# Optimizing a nanobody against structural protein P5

The target is the bacterial structural protein P5, or possibly one domain of it: MDRMPRGIRNNNPGNIRHGEDWKGLAEDQPDDAFCTFVDPQYGIRAMGRVLLNYQRRHGINTVEGIVNRWAPPVENDTGAYVAHVAQRLGVNAEEPIVVTEHLEDLVTALIVHENGVNPYDVEVIMEGCQMARV

The starting nanobody, with residues numbered sequentially along the chain shown, is: EVQLVESGGGLVQPGGSLRLSCTTSTSFFRSYLMGWYRQAPGKQRELVASISGSGGTDYADSMKGRFTISRDNARNTVFLEMNNLTTEDTAVYYCNAKLGKRTLNDKEYWGQGTQVTVSS

Modelled complex:
Amino acid sequence: MDRMPRGIRNNNPGNIRHGEDWKGLAEDQPDDAFCTFVDPQYGIRAMGRVLLNYQRRHGINTVEGIVNRWAPPVENDTGAYVAHVAQRLGVNAEEPIVVTEHLEDLVTALIVHENGVNPYDVEVIMEGCQMARV
Amino acid sequence: EVQLVESGGGLVQPGGSLRLSCTTSTSFFRSYLMGWYRQAPGKQRELVASISGSGGTDYADSMKGRFTISRDNARNTVFLEMNNLTTEDTAVYYCNAKLGKRTLNDKEYWGQGTQVTVSS
Repeated sequence: MDRMPRGIRNNNPGNIRHGEDWKGLAEDQPDDAFCTFVDPQYGIRAMGRVLLNYQRRHGINTVEGIVNRWAPPVENDTGAYVAHVAQRLGVNAEEPIVVTEHLEDLVTALIVHENGVNPYDVEVIMEGCQMARV
Repeated sequence: EVQLVESGGGLVQPGGSLRLSCTTSTSFFRSYLMGWYRQAPGKQRELVASISGSGGTDYADSMKGRFTISRDNARNTVFLEMNNLTTEDTAVYYCNAKLGKRTLNDKEYWGQGTQVTVSS
């Protein structure tokens, strides 16, 4: 019951911290470090918005660049994370990509790495990512 | 919007110590990377130390273990303990706050600064 990964329990599989007024935040916020969303589509939307923003605002468009910002080396084994995500996308880690074209794959790879599992049906992932695009 | 208020600066003799404090207005203090920066006359603003919500710290090499950053999440306050001060430490010290990396908001928030003067 309480043994679900924290991100899955919070409907926040990207482990987005408090501090911004995201769509779909639950009224009750039981985790003092990480946001709780009303359903997983909104948590996935938040991930998508962040990833799209990396390219749009910062010009970051490689798996290596994205993951270094998402999970920097000071707190993570970023090299293993980069390798995992690049493998799942089928791209070279330093190859430029168009983030919106890879968004579902990026989000899925991040969810698996952050939580150890992806519990969501593909349509939940697709819905959250499409919400991020609009 | 985050408001930051520094205190604890002043005049101190070489070899002395000061403790700076910075109190924040945010409800989500734990989400912020807090930092101390300084700017001496004619120099660029430089990082002194930073501390994450989970307590991870980073220090500029030139501080050489003389300075300690800490935070009290219950009181929304970050501290800088400065020991063995020299005249080279004379500067305006600024508190800084940034949300983490998984955010849309890239804004840095700065206090107005507190003067530290090391003089014999």

Every structure and every outcome below is computed, resting on a model's own score for the interface, and none has been measured.

## L99F

The first mutant replaces L99, in the CDR3 loop, with phenylalanine. It is superior to the starting design by the score, and F99 is carried forward into the working design. Both side chains lie against the target's G19 and E20, so the edit keeps the same neighbors. Nearby, the binder's T103 gains a hydrogen bond to E20 and its D106 a salt bridge with R57, while K101 loses its backbone hydrogen bond to the target's Y54. A likely reason for the gain is that the larger, aromatic side chain covers more of the surface at G19 and E20.

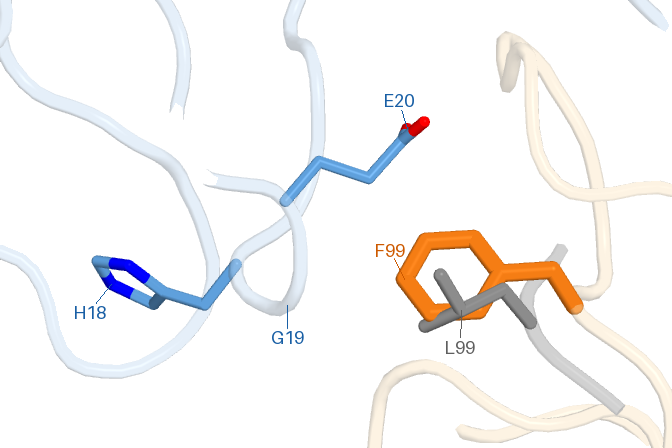
Close-up of L99F beside the target's H18, G19 and E20, with the old side chain in gray, the new one in orange and the target's residues in blue. In every panel, a dashed line is a polar contact in that particular model; the text follows the consensus of the predictions, so the two can differ.

## S54N with N105S

This mutant joins two edits, S54N in CDR2 and N105S in CDR3. It is expected to be a weaker binder than the working design, which stays as it was. S54 makes only slight contact with the target's R17 and E75, whereas N54 forms a hydrogen bond to R17. At the other site, N105 grazes E20, and S105 gains a backbone hydrogen bond to it. The binder's D106, however, loses its hydrogen bond to the target's H58. That loss may contribute, but the contacts don't clearly explain the result, and the two edits cannot be separated.

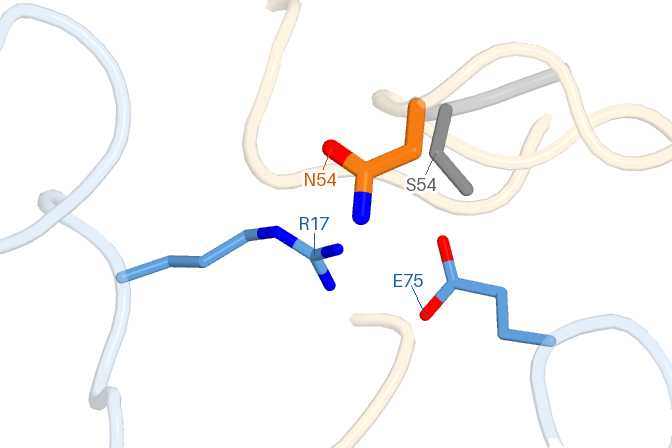
Close-up of S54N with the target's R17 and E75.

## N105F

Here N105, in CDR3, becomes phenylalanine. The edit is computed to be strongly unfavorable, and N105 is kept. In the working design, N105 has only a light touch on the target's E20. With F105, the model no longer places the binder with any confidence, so there are no new contacts to read. Size offers a tentative reason: this version of the loop may have no room for a bulky aromatic ring.

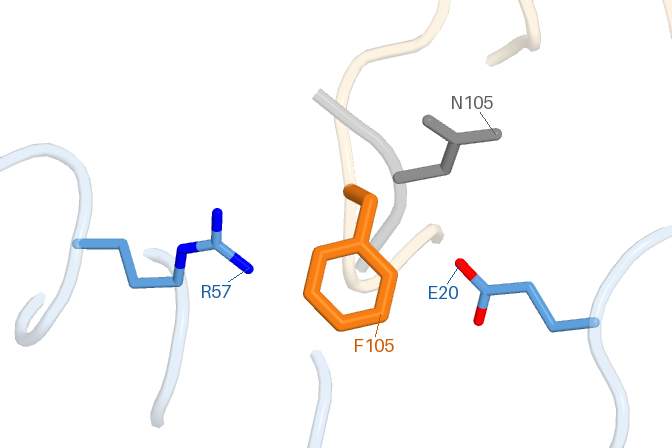
Close-up of N105F with the target's E20 and R57.

## F99P

The next mutant puts proline at position 99, where the working design has phenylalanine. It is far inferior by the score, and F99 remains. F99 rests against the target's G19 and E20; for P99, the model finds no placement it trusts. Proline restricts the backbone, which probably disturbs a loop that has to hold a particular shape against the target.

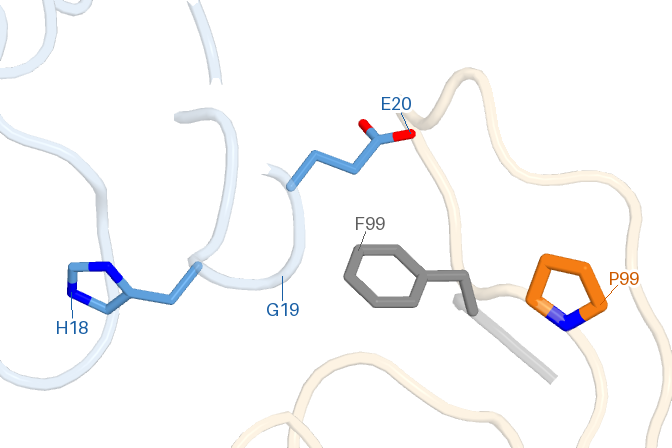
Close-up of F99P with the target's H18, G19 and E20.

## T103V

T103, also in CDR3, is exchanged for valine, a side chain of similar size. The edit is predicted to be very harmful, and the working design is unchanged. T103 has a hydrogen bond to the target's E20. Valine's side chain has no polar group with which to replace it, which is the probable cost, although the binding position of this mutant is itself too uncertain to show what V103 does.

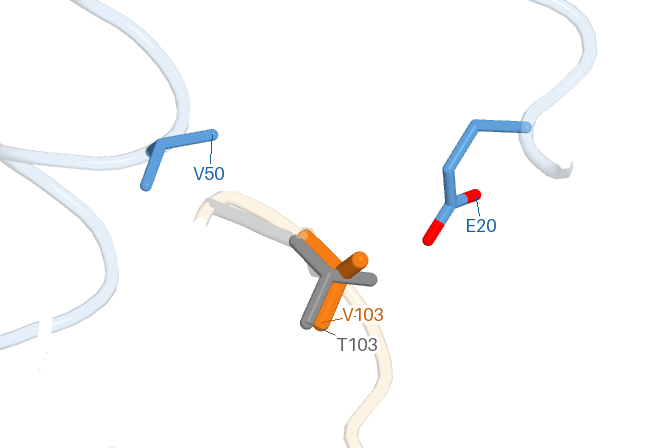
Close-up of T103V with the target's E20 and V50.

## S31N, S52W and G56A

Three edits come together: S31N in CDR1, with S52W and G56A in CDR2. The mutant is inferior to the working design by the score, and none of them is kept. N31 preserves what S31 does, resting on the target's R17 and hydrogen-bonding to the backbone of H18. A56 reaches V74 more fully than G56. The clearest loss is at position 52, where S52 hydrogen-bonds to E75 and W52 instead spreads over P72, V74 and E75. Losing that polar contact may outweigh the added surface, but the edits are not tested apart.

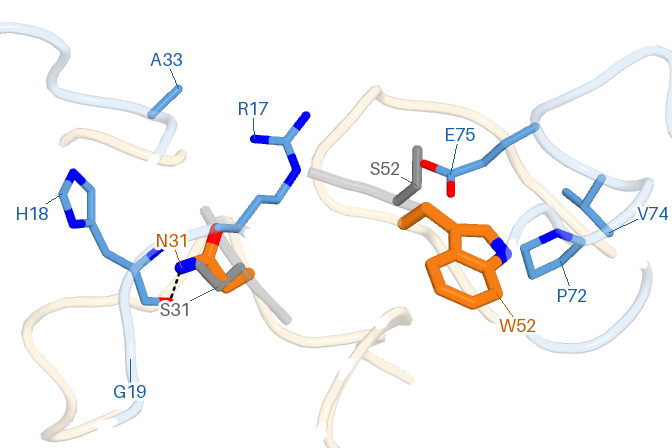
Close-up of S52W and S31N with the target's R17, H18, G19, A33, P72, V74 and E75.

## S31N with T103V

This mutant pairs S31N in CDR1 with T103V in CDR3. It is expected to bind less strongly than the working design, which again stands. N31 keeps the contacts of S31 with the target's R17 and H18. V103 gives up the hydrogen bond to E20 and is left with slight contact to E20 and V50. The binder's F28 also moves off H18 and G19, and F99 off G19. The lost polar contact at position 103 is a plausible cause, though the pairing leaves the blame shared.

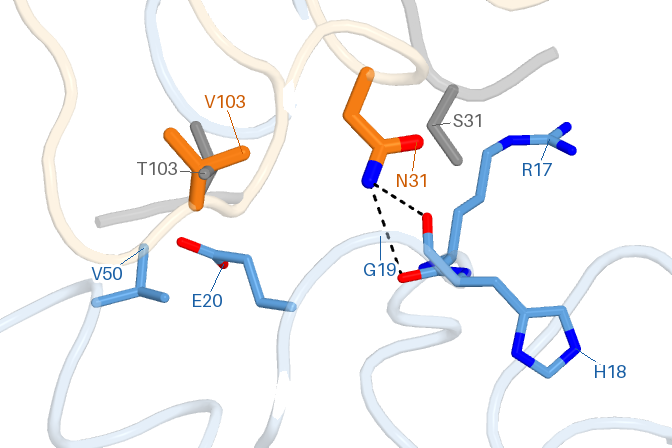
Close-up of S31N and T103V with the target's R17, H18, G19, E20 and V50.

## S54D with K101G

S54D in CDR2 is combined with K101G in CDR3. The pair is computed to be favorable, and both edits enter the working design. S54 does little at the interface, while D54 forms a salt bridge with the target's R17, despite sitting near the like-charged E75. K101 has a salt bridge with E75 and touches P72, but also lies close to the positive charge of R17. G101 gives these up and makes a backbone hydrogen bond to the target's Y54. A likely reason for the gain is better charge matching around R17, where a negative side chain arrives as a positive one leaves. How much each edit contributes is unknown.

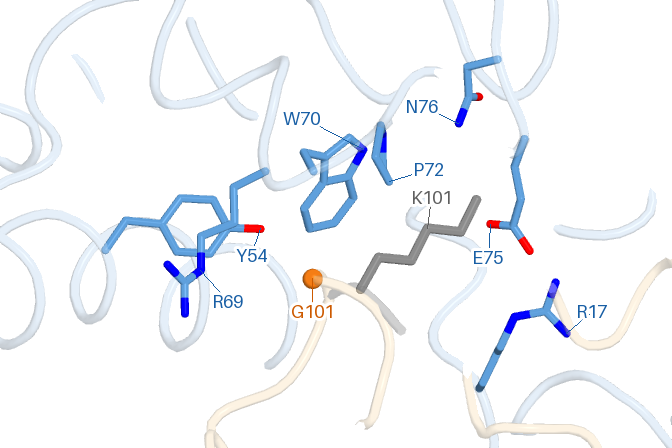
Close-up of K101G with the target's R17, Y54, R69, W70, P72, E75 and N76.

## T103V, tried again

T103V now returns as a single edit, in a working design that carries D54 and G101. It is inferior by the score, and T103 stays. This time the model does place the mutant: V103 lies against the target's E20 but lacks the hydrogen bond that T103 makes there. The binder's D106 also loses its salt bridge with R57. As before, the simplest inference is that a nonpolar side chain leaves E20 without a polar partner.

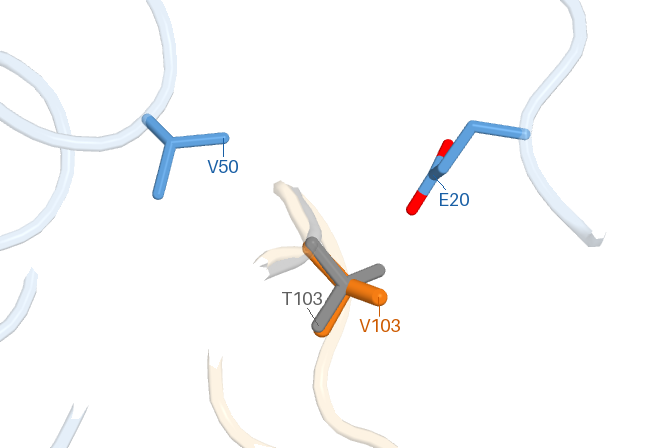
Close-up of T103V, in the later working design, with the target's E20 and V50.

## G56S with L104I

This mutant combines G56S in CDR2 with L104I in CDR3. It is predicted to be harmful, and neither edit is kept. S56 stays at the margin, brushing the target's V74 and E75. I104 retains every contact of L104: the backbone hydrogen bond to E20 and the packing against W22, R49, V50 and N53. The losses lie elsewhere, as the binder's D54 no longer forms its salt bridge with R17 and S31 no longer touches R17. Losing a charge pair is a reasonable explanation, but the contacts don't show which edit causes it.

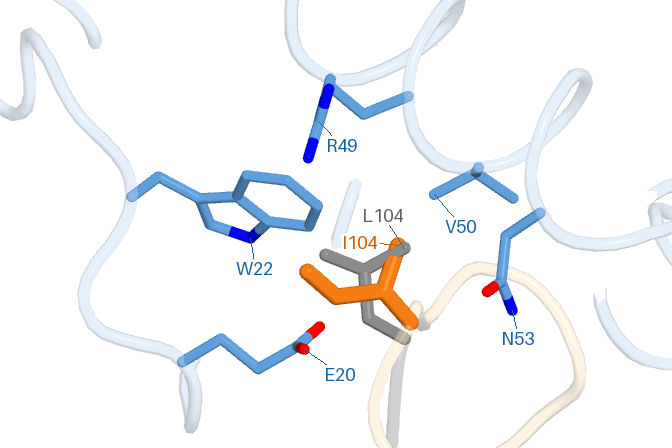
Close-up of L104I with the target's E20, W22, R49, V50 and N53.

## S52Y

S52, in CDR2, is replaced by tyrosine. The mutant is expected to be a weaker binder, and S52 is retained. The serine both touches the target's E75 and hydrogen-bonds to it. Y52 covers V74 as well as E75, but the hydrogen bond is gone, and the binder's S31 loses its contact with R17. The extra aromatic surface apparently does not repay the lost polar contact.

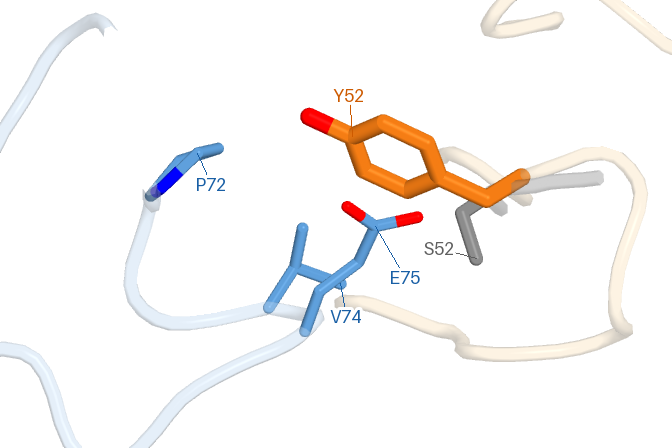
Close-up of S52Y with the target's P72, V74 and E75.

## D58N

In this mutant, D58, toward the end of CDR2, becomes asparagine. The edit is predicted to be harmless, about level with the working design, and is not carried forward. Either side chain rests against the target's V74, and no other contact changes. Since D58 has no charged partner on the target, removing its charge probably costs little.

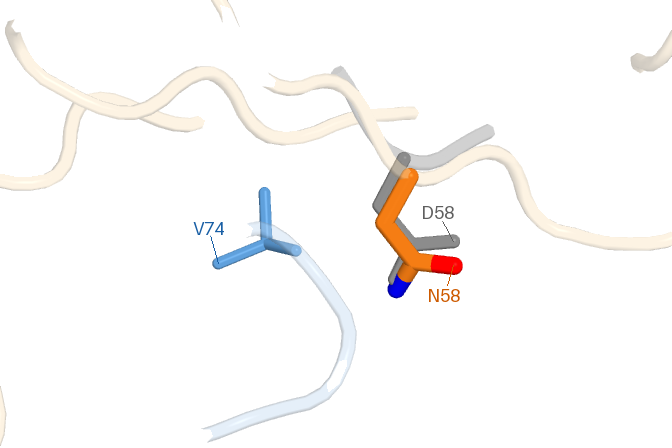
Close-up of D58N with the target's V74.

## N105F, tried again

N105F is made once more, now with D54 and G101 in place. The mutant is superior by the score, and F105 joins the working design. The backbone hydrogen bond from position 105 to the target's E20 is the same before and after. Around it, the binder's F99 gains contact with E20, while T103 loses its hydrogen bond to E20 and D106 its salt bridge with R57. These contacts don't fully explain the gain. The new setting evidently accommodates the large ring better, but whether D54, G101 or both are responsible is not resolved.

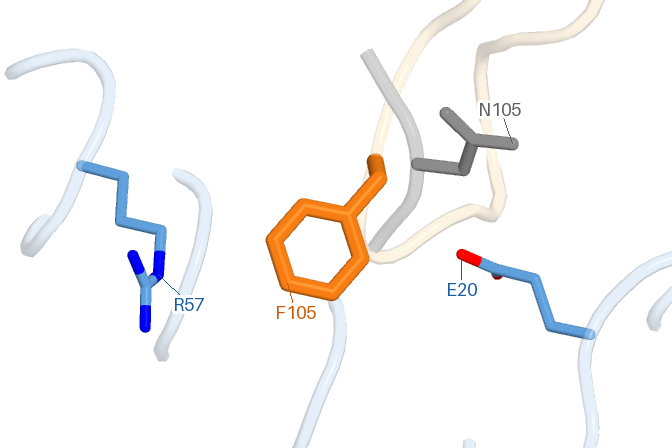
Close-up of N105F, in the later working design, with the target's E20 and R57.

## L33K, F99L and R102Y

Three edits are made at once: L33K in CDR1, with F99L and R102Y in CDR3. The mutant is computed to be highly unfavorable, and the working design does not change. There, L33 lies against the target's V74 and F99 against G19 and E20. R102 forms a salt bridge with E114, hydrogen-bonds to the backbone of G14 and W70, and covers W70. No trustworthy placement is found for the mutant. Tyrosine has no positive charge to pair with E114, so R102Y is a plausible contributor, but the collapse belongs to all three edits together.

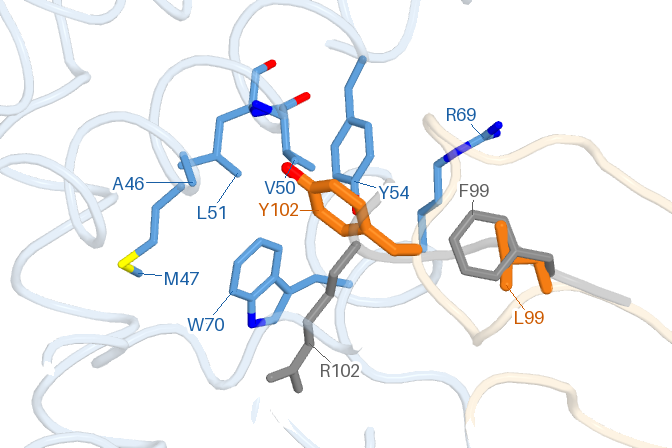
Close-up of R102Y and F99L, with the mutant laid onto the earlier design's pose, beside the target's A46, M47, V50, L51, Y54, R69 and W70.

## F28Y, G100T and T103V

This mutant unites F28Y in CDR1 with G100T and T103V in CDR3. It is expected to be a stronger binder, and all three edits are carried forward. Y28 keeps the contacts of F28 with the target's H18 and G19. T100 adds a slight touch on R69 where G100 has no steady contact. V103 has only light contact with E20 and V50. With F105 present, T103 has already lost its hydrogen bond to E20, so valine may now have less to give up. The contacts otherwise say little about the gain, which cannot be assigned to any one edit.

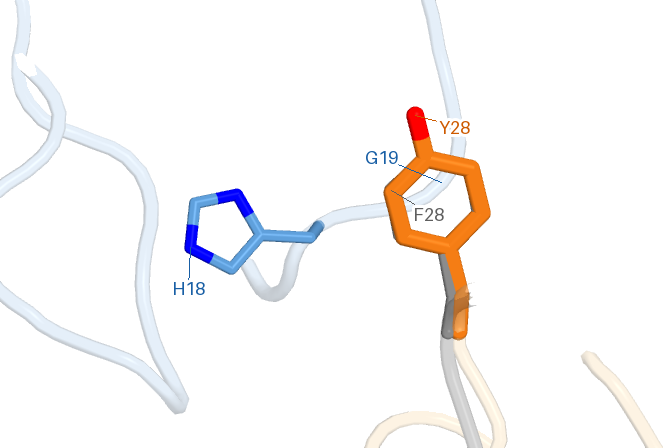
Close-up of F28Y with the target's H18 and G19.

## T57N

T57, in CDR2, is changed to asparagine. The edit is neutral by the score, and T57 is kept. Both residues make only marginal contact with the target's V74, and nothing else shifts. A side chain so lightly engaged probably has little influence on binding.

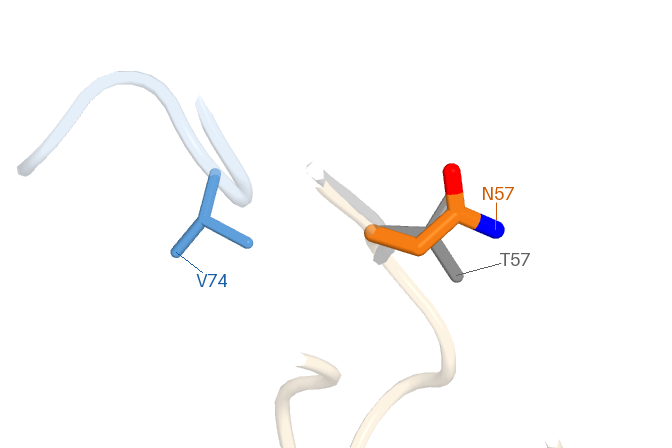
Close-up of T57N with the target's V74.

## S31T

This mutant gives S31, in CDR1, one extra methyl group by making it threonine. It is inferior by the score, and S31 remains. T31 still touches the target's R17 and hydrogen-bonds to the backbone of H18, exactly as serine does. The contacts therefore don't explain the loss; the added bulk may fit slightly less well, but that is only an inference.

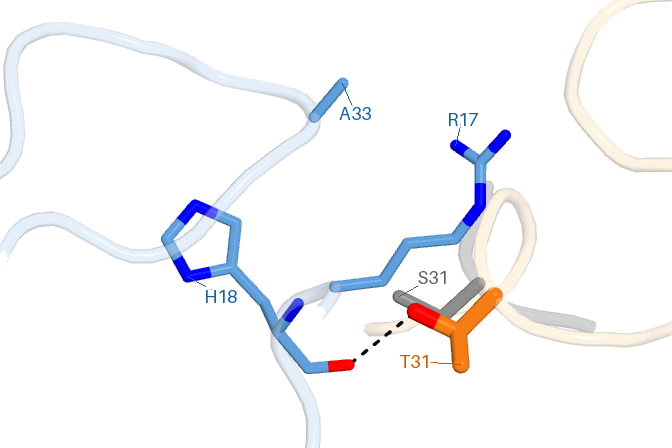
Close-up of S31T with the target's R17, H18 and A33.

## S31L

Position 31 now receives leucine. The edit is predicted to be severely harmful, and serine is kept. L31 lies against the target's R17 and E75, but the hydrogen bond to the backbone of H18 disappears. Other CDR1 contacts go with it: Y28 leaves G19, R30 leaves A33 and L33 leaves V74. A nonpolar side chain cannot replace the hydrogen bond, and this probably helps to loosen the loop.

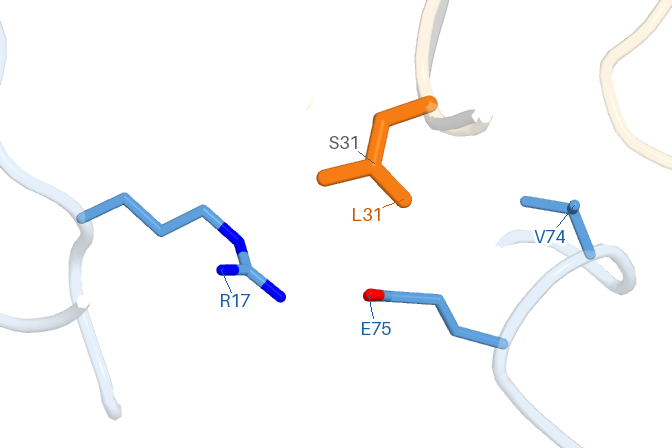
Close-up of S31L, with the old binder laid onto the new pose, beside the target's R17, V74 and E75.

## The best design

The best design carries F28Y, S54D, L99F, G100T, K101G, T103V and N105F. It is far superior to the starting design by the score, and its interface is modelled with confidence: EVQLVESGGGLVQPGGSLRLSCTTSTSYFRSYLMGWYRQAPGKQRELVASISGDGGTDYADSMKGRFTISRDNARNTVFLEMNNLTTEDTAVYYCNAKFTGRVLFDKEYWGQGTQVTVSS

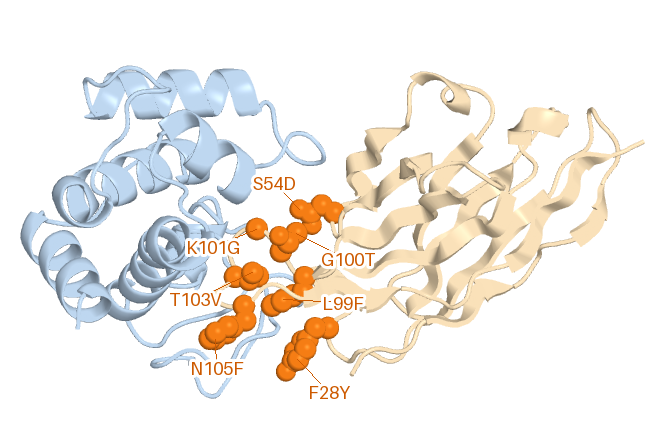
The whole final complex, with the target in pale blue, the binder in pale orange and the side chains that differ from the start as orange spheres.

## What this target wants from a binder

The predictions favor a CDR3 that carries most of the interface. At position 99 they prefer an aromatic side chain against the target's G19 and E20: phenylalanine outranks leucine in a direct comparison, and proline is strongly disfavored. L104 fills a site formed by W22, R49, V50 and N53, and the only alternative tried, isoleucine, does worse in company with G56S. R102 offers a positive charge to E114 and also engages G14 and W70. Keeping it looks prudent, although its replacement is tested only alongside other edits.

In CDR1, position 31 favors a small polar residue. Serine outranks threonine and, by a wide margin, leucine; asparagine appears only in mutants that score worse, always with other edits. In CDR2, serine at position 52 is favored for its hydrogen bond to E75. Tyrosine is worse alone and tryptophan worse in combination, so large aromatics are best avoided there. An acid at position 54 suits R17, though its benefit is seen only together with the loss of K101.

Context matters at two positions. F105 is favored only once D54 and G101 are present. V103 is disfavored while T103 hydrogen-bonds to E20, and is accepted only after that bond has gone, in company with two other edits. An edit that fails in one background may therefore deserve another try in a later one. By contrast, positions 57 and 58, at the margin near V74, tolerate the asparagine tried at each and offer little leverage.

Overall, the predictions favor aromatic cover over G19 and E20, a nonpolar side chain at position 104, charges matched to R17 and E114, and small polar residues facing H18 and E75. They advise against bulk at positions 31 and 52, and against proline at position 99.